# Side-chain replacements in a nanobody against a DUF4145 protein

The target is a DUF4145 domain-containing protein from Gammaproteobacteria, possibly one domain of it: MKSVNVSSILLQESDLGKVIHTQIQIEHLINDYLASALEYPEHLKPIGLDYSGKVQLALALGLSSELKKPLGVLGKIRNDFAHNLDTKIDTSYMNNFYDSFPAERKEEFMKVARETNQSWIVESVPWKKVKPEQKFQLLCITLYYWCKFHVESLQQEQKMNKLGRLALKQLDASSK

The starting binder is a nanobody, numbered sequentially along its chain like the target: EVQLVESGGGLVQAGGSLRLSCVASGIDLGDSFIAWYRQPPGNERDWVATILRFVSRYADSVKGRFTVSRDNAKNTLYLQMNSLEPEDTATYYCWDNSQFIWGQGTLVTVSS

Computed backbone of the complex, before any changes:
């Protein structure tokens, strides 16, 4: 069950399902970032932050500022779908989302397509010819793993710091 | 049990190239957050590069010279090191974030 990766789920979803599942998964990653970045994260629940509030707090705690725009655009798209279930992923939504990414992230989209086994990638379809819903899917996958990278990076730094302090504590105890 | 085994270290002249390997067992590198670190003689371990799926990042000192990559069929992480400098002399380790483990390291010596 937990072994199903996010890219596989998104490949099989409707436009609404893609937006909802992406935002849920990214909010879980933001929760993990906050839990790792805060001394006493259990005090967040009584504050009752929504998605936007969590993103802003994560940014304040050191999450890369390059994530601000794409996370914000995703939140707006999700809100639009929540208010009107007839909303569709069209060229306008795709362009706004695409333009929210830094240039170097845009260069990785075809790499994401290859790594997620997209059948259309082997037909040499140029990016301009990729359908808006497929582009949207690639942007979602890219944003998810980009966020996951930042969460794992913070957790790695903290694990390394804990190991260093534990070693000092053990060395100190041995000298006594 | 999880193991990481580095190899490919050795003596190389400045300006040369070397490729390190980190073979994993007990974990799937295809979905792992895996990093390269290095420890210069008499110094602390320094971060070099990290990969998670298609996302990779590099320390400023190695950007443009080092490339991290992965062969999922062999469950092996690579570090391609080009334009090597004497400052790159260190023992190189791979690190798995999920299991909190290091490999045993492989020594790289860059002579001037």
């Amino acid at each position: 069950m937990k072994s199903v990766n996010v890219s596989s789920i998104l490949l099989q979803e409707s436009d609404l399902g893609k937006v909802i599942h992406t935002q849920i998964q990214i909010e879980h990653l933001i929760n993990d970032y906050l839990a790792s970045a805060l001394e006493y994260p259990e005090h967040l629940k009584p504050i009752g932050l929504d998605y936007s509030g969590k993103v802003q707090l994560a940014l304040a705690l050191g999450l890369s500022s390059e994530l601000k725009k794409p996370l914000g655009v995703l939140g707006k798209i999700r809100n639009d779908f929540a208010h009107n279930l007839d909303t569709k992923i069209d060229t306008s939504y795709m362009n706004n989302f695409y333009d929210s990414f830094p240039a170097e992230r845009k260069e990785e989209f075809m790499k994401v397509a290859r790594e997620t086994n997209q059948s259309w990638i082997v037909e040499s379809v140029p990016w301009k010819k990729v359908k808006p819903e497929q582009k949207f899917q690639l942007l979602c996958i890219t944003l998810y793993y980009w966020c996951k990278f930042h969460v794992e990076s913070l957790q790695q730094e903290q694990k390394m710091n804990k190991l260093g302090r534990l070693a000092l504590k053990q060395l100190d105890a041995s000298s006594k | 049990e999880v193991q990481l085994v580095e190899s490919g270290g050795g003596l190389v002249q400045a300006g040369g190239s070397l490729r390190l390997s980190c073979v994993a067992s007990g974990i799937d590198l295809g979905d792992s957050f895996i990093a390269w670190y290095r420890q210069p003689p008499g110094n602390e371990r320094d971060w070099v590069a990290t990969i998670l799926r298609f996302v990779s990042r590099y320390a400023d000192s190695v950007k443009g010279r080092f490339t991290v990559s992965r062969d999922n069929a062999k469950n092996t992480l690579y570090l391609q090191m080009n334009s090597l400098e004497p400052e790159d002399t260190a023992t190189y380790y791979c690190w798995d974030n999920s299991q909190f483990i290091w490999g045993q390291g492989t020594l790289v010596t860059v002579s001037s």

Every structure and effect described here is a computer prediction, and no binding was measured.

## 1. What does N97L do?

The binder's N97, in CDR3, hydrogen-bonds to target E152 and rests against Q156. The predicted effect of leucine is strongly negative. The binder can no longer be placed reliably, probably because leucine cannot form asparagine's hydrogen bond.

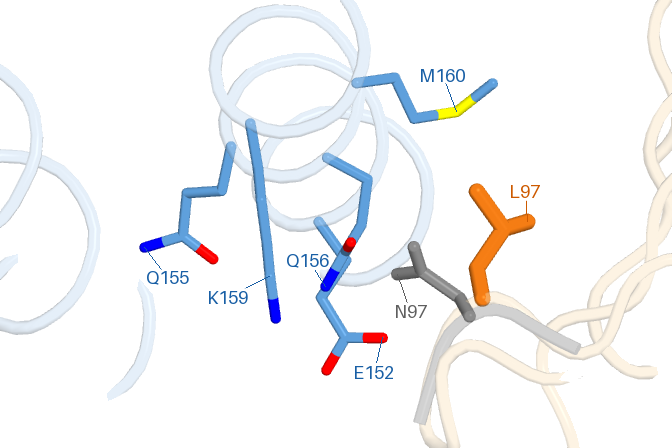
N97L near target E152 and Q156, with the old side chain in gray, the new one in orange and target residues in blue. The close-ups each come from a single predicted structure, whose polar contacts are dashed; the text counts only contacts that most of the models share.

## 2. How does D31E+N97L fare?

This candidate repeats N97L and lengthens the binder's D31, a CDR1 residue that grazes target Y145. It ranks far worse than the starting design. The pose is again uncertain, which N97L alone could explain.

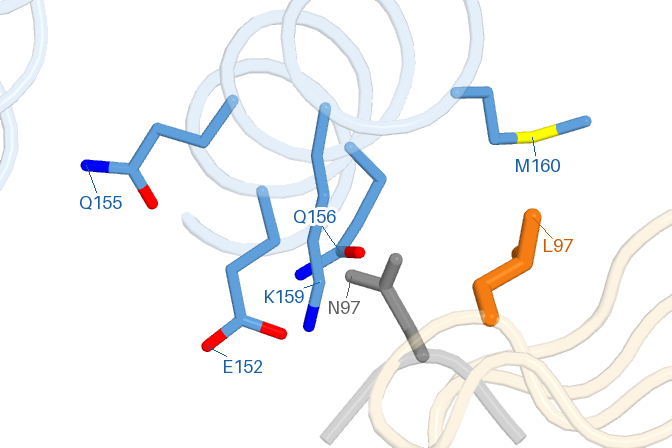
N97L beside target E152, Q156 and K159.

## 3. What happens with L52K?

In CDR2, the binder's L52 lies against target K148 and F149. Lysine is predicted to be highly deleterious. No dependable complex emerges, plausibly because a positive charge now sits beside K148, in a spot suited to a nonpolar group.

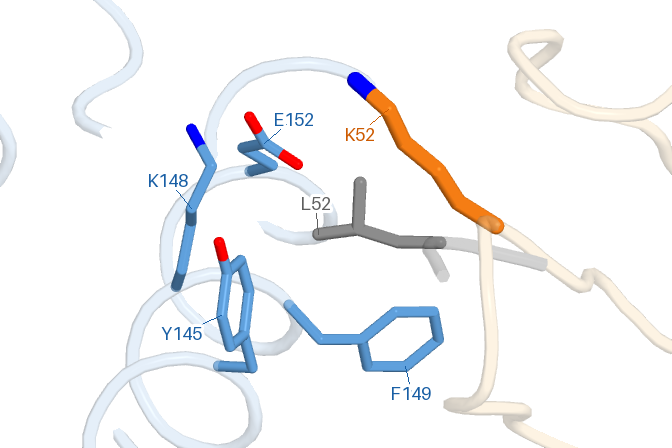
L52K near target K148 and F149.

## 4. What comes of D31E+R57K?

The binder's D31 brushes target Y145, while its R57, in CDR2, contacts F149 close to the like charge of target R105. The pair is predicted to be neutral, so the starting sequence remains the working design. E31 hydrogen-bonds to Y145, and K57 keeps the F149 contact without the close approach to R105. These apparent gains do not show in the outcome.

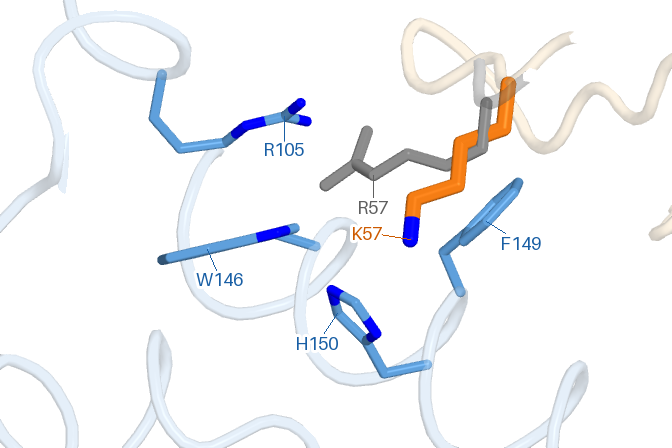
R57K near target R105 and F149.

## 5. Where does V55F+S56T lead?

Both positions are in CDR2: V55 meets the target's aromatic Y145, W146 and F149, and S56 has no consistent contact. The predicted effect is positive, and this candidate becomes the working design.

F55 keeps those aromatic partners and reaches target R105, while T56 only skims F149. Elsewhere, binder Y37 meets M160, N97 trades its Q156 contact for a hydrogen bond to K159, and R57 no longer crowds R105. A ring probably covers the aromatic patch better than valine, though neither replacement is tested alone.

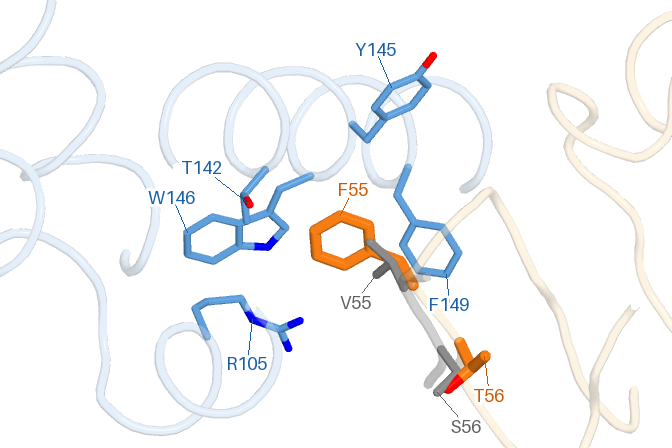
V55F+S56T near target R105, Y145, W146 and F149.

## 6. What does a ring do in L52F?

The binder's L52 now touches target Y145, K148 and F149. With phenylalanine, the candidate ranks far worse than the working design. F52 keeps the same partners and some contacts appear elsewhere, but the working design's hydrogen bond from binder D31 to Y145 is lost. The bulkier ring may disturb a close fit.

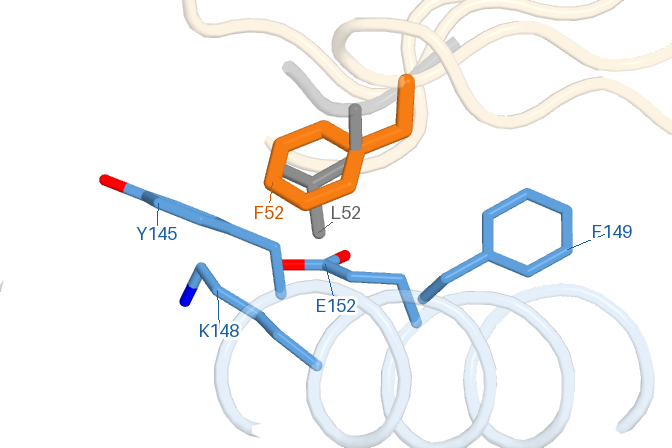
L52F among target Y145, K148 and F149.

## 7. How does F33I play out?

The binder's F33, in CDR1, spans target F149, E152, S153 and Q156. Isoleucine has a large negative predicted effect. It reaches only F149 and E152, and binder N97 loses its hydrogen bonds to E152 and K159. The broad ring seems both to cover this helix and to help position CDR3.

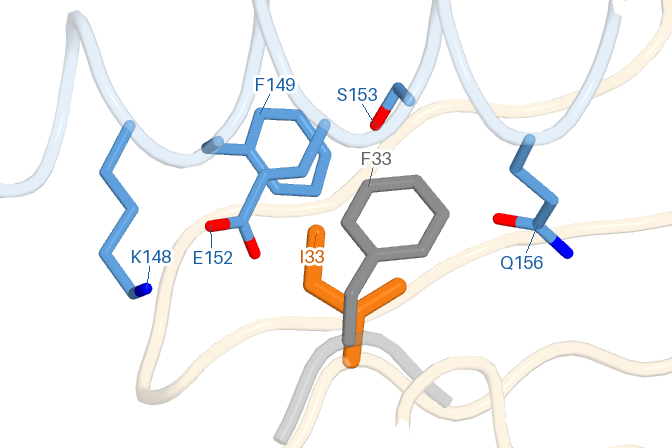
F33I facing target F149, E152, S153 and Q156.

## 8. What follows from L52N?

Asparagine puts a polar amide where binder L52 meets target Y145, K148 and F149. The candidate ranks much worse. N52 hydrogen-bonds to the Y145 backbone and touches F149, but lets go of K148. Hydrogen bonds from binder R53 to Y145 and from N97 to E152 also disappear. The new polar contact apparently cannot make up for leucine's nonpolar fit.

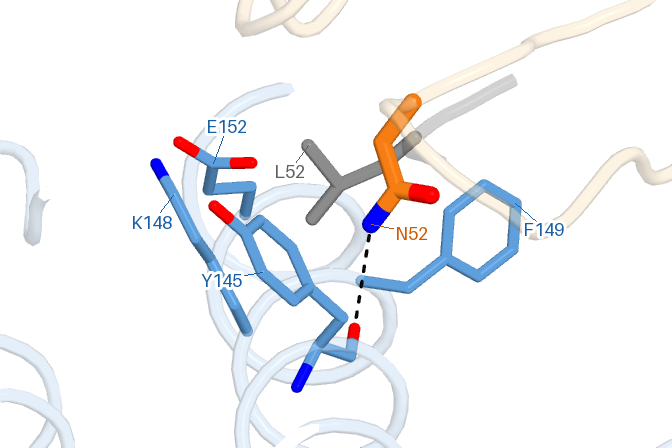
L52N beside target Y145, K148 and F149.

## 9. What is the effect of F33T+R57D?

This pair shrinks binder F33, which covers the target helix from F149 to Q156, and reverses the charge of R57, which touches F149. It is predicted to be strongly deleterious. T33 hydrogen-bonds to E152 and D57 still meets F149, but the binder shifts and N97 loses its bonds to E152 and K159. The resemblance to F33I points to the missing ring, although R57D may contribute.

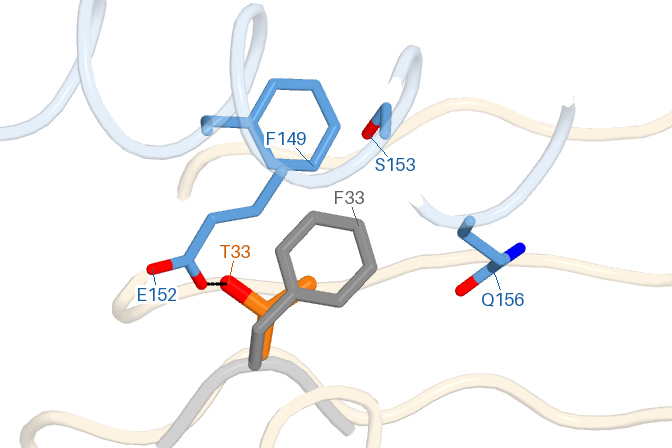
F33T near target F149, E152 and Q156.

## 10. What about L52A?

Alanine trims binder L52, the neighbor of target Y145, K148 and F149, to a methyl group. The candidate ranks worse, though less drastically than the earlier replacements here. A52 touches only F149, and the hydrogen bonds of binder D31 and N97 to Y145, E152 and K159 are lost. Leaving a gap may cost less than inserting an ill-fitting group.

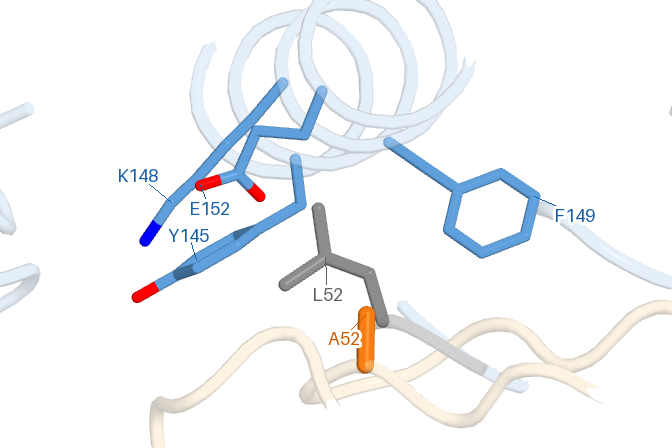
L52A near target Y145, K148 and F149.

## 11. How does the complex respond to F55G?

Glycine removes the binder side chain that lies against target R105, Y145, W146 and F149. The predicted effect is sharply negative. With no trustworthy pose, the reason is an inference: the aromatic patch probably needs covering, and glycine may also loosen CDR2.

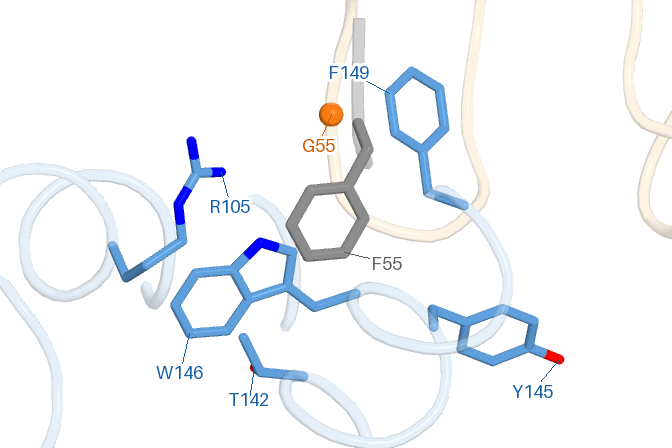
F55G laid onto the working design's pose, near target Y145, W146 and F149.

## 12. How does T50Q+F55S turn out?

The binder's T50, in CDR2, touches target F149, as does F55 on the aromatic patch. This candidate ranks far worse. Its placement is unresolved. Losing the ring could suffice, as with glycine, so the part played by T50Q is unknown.

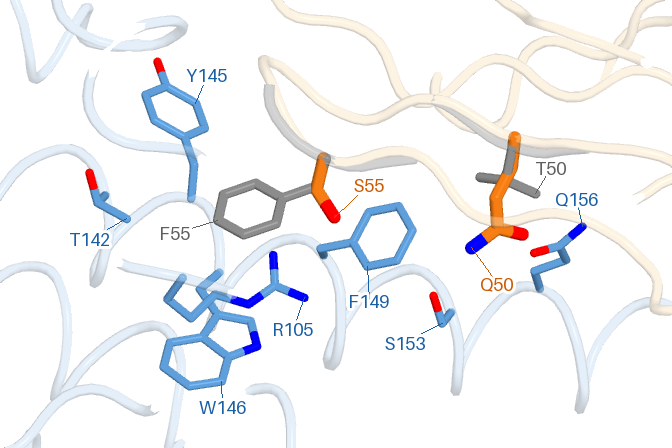
T50Q+F55S laid onto the working design's pose, around target W146 and F149.

## 13. What changes with L52M?

Methionine is nonpolar like binder L52, but brings a longer, unbranched chain to target Y145, K148 and F149. It is predicted to be highly deleterious. M52 keeps those partners, while binder D31 loses its hydrogen bond to Y145. The contacts hardly explain so large a drop, but leucine's exact shape may matter.

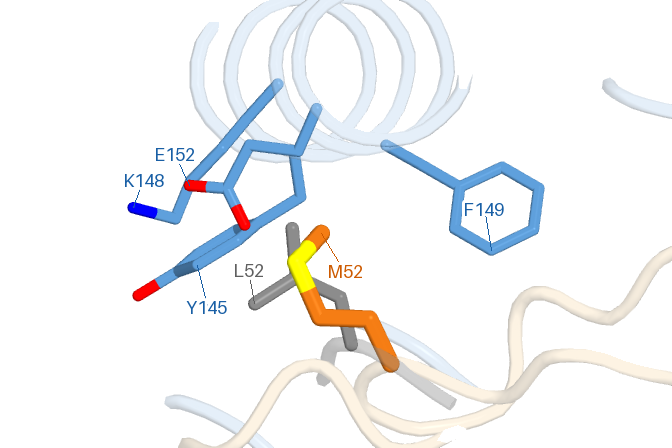
L52M among target Y145, K148 and F149.

## 14. What does W95H+N97K do?

In CDR3, binder W95 rests on target Q156 and M160, and N97 hydrogen-bonds to E152 and K159. The predicted effect is strongly negative. The binder has no well-defined position. Histidine offers less nonpolar surface and lysine could repel K159, but their shares cannot be separated.

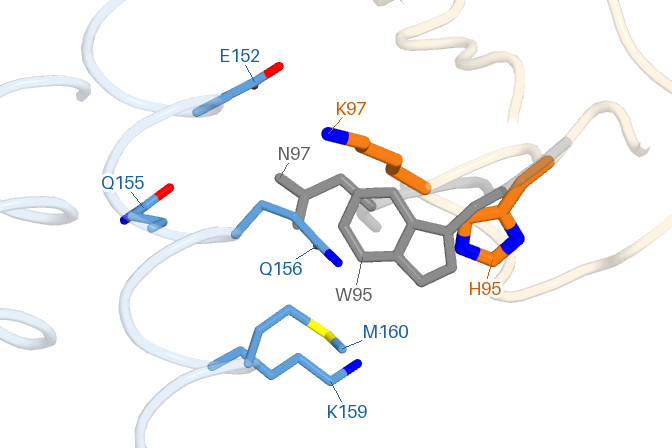
W95H+N97K near target E152, Q156, K159 and M160.

## 15. How does D31N compare?

Asparagine removes the charge from binder D31, which hydrogen-bonds to target Y145. The replacement is predicted to be neutral and is not kept. N31 makes the same bond, suggesting that the charge is dispensable.

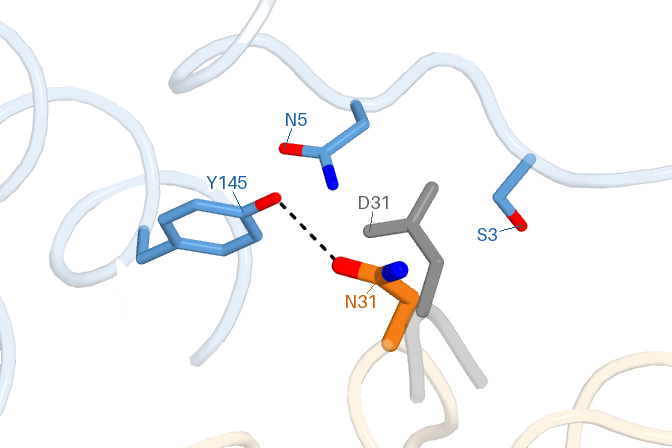
D31N near target S3, N5 and Y145.

## 16. What comes of F54I?

In the working design, the binder's F54, in CDR2, touches only target V112. Isoleucine is predicted to be beneficial, and the working design adopts it. I54 contacts E108, K111, V112 and E115. The compact, branched side chain probably nestles between these helical turns better than a flat ring, meeting V112 and the carbon stems of its charged neighbors.

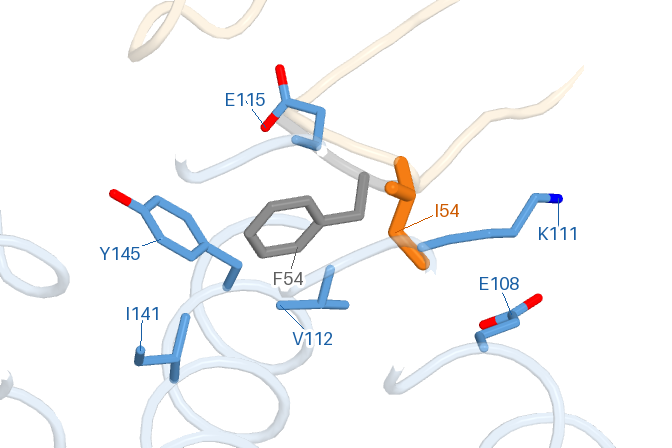
I54 replacing F54 beside target E108, K111, V112 and E115.

## 17. Where does F33N+R53E lead?

The binder's F33 covers the target helix from F149 to Q156. Its R53, in CDR2, forms a salt bridge with E115, hydrogen-bonds to Y145 and touches T116. The candidate ranks far worse. No reliable pose is found, and either change could be responsible: asparagine gives up the ring, and glutamate would face E115 with a like charge.

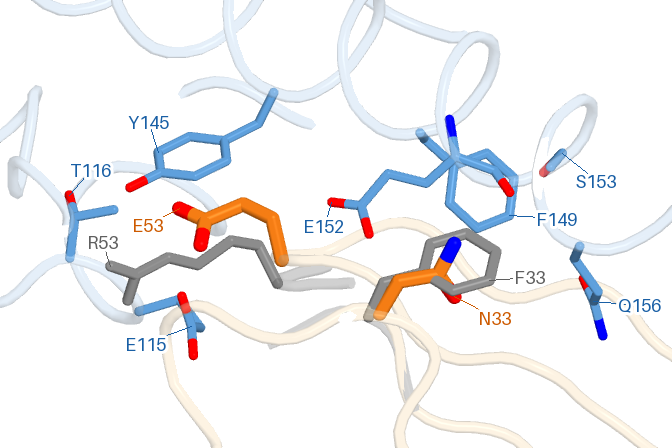
F33N+R53E laid onto the working design's pose, near target E115, Y145, F149 and E152.

## 18. What happens with F55Y?

Tyrosine adds a hydroxyl to the binder ring that meets target R105, Y145, W146 and F149. The predicted effect is neutral, so F55 stays. Y55 loses R105 but keeps the aromatic partners, suggesting that they matter more.

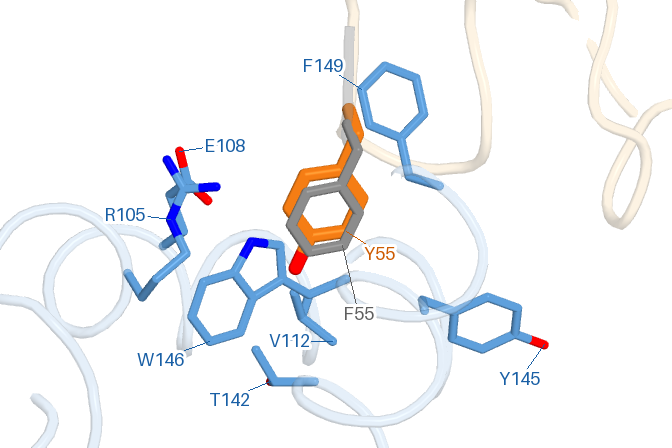
F55Y near target R105, Y145, W146 and F149.

## What this target wants from a binder

The best design carries F54I+V55F+S56T and ranks far better than the start, with a confidently predicted interface: EVQLVESGGGLVQAGGSLRLSCVASGIDLGDSFIAWYRQPPGNERDWVATILRIFTRYADSVKGRFTVSRDNAKNTLYLQMNSLEPEDTATYYCWDNSQFIWGQGTLVTVSS

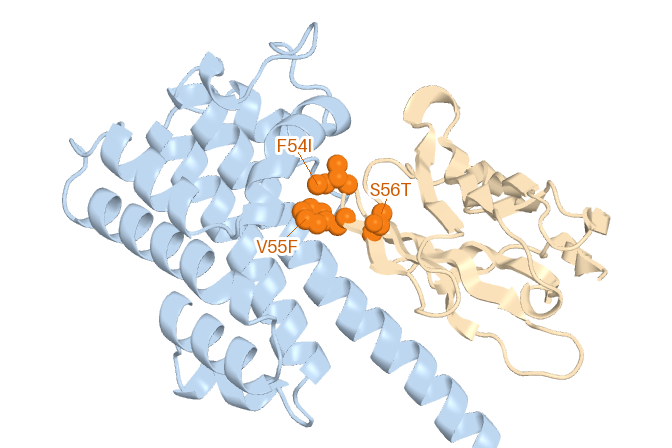
The final complex, with the target in pale blue, the binder in pale orange and the changed side chains as orange spheres.

The predictions favor nonpolar side chains of the right shape around target Y145, W146 and F149. That means phenylalanine or tyrosine at binder position 55, phenylalanine at 33, and leucine at 52, where every alternative tried ranks worse. Against the target helix bearing V112, isoleucine at 54 is preferred to phenylalanine.

Polar contacts flank this center. The predictions favor keeping binder N97, which finally hydrogen-bonds to target E152, Q155 and K159. Binder R53 pairs with E115 and W95 covers Q156 and M160, though both are changed only alongside other replacements. Position 31 accepts aspartate or asparagine as a partner for Y145. Untested contacts complete the modelled interface, including framework R70 and N72 at target E115, and Y37 and W102 at M160.

The changes to avoid, on these predictions, are shrinking the ring at 33, stripping position 55 of its bulk, replacing L52 even with another nonpolar residue, and putting leucine at 97.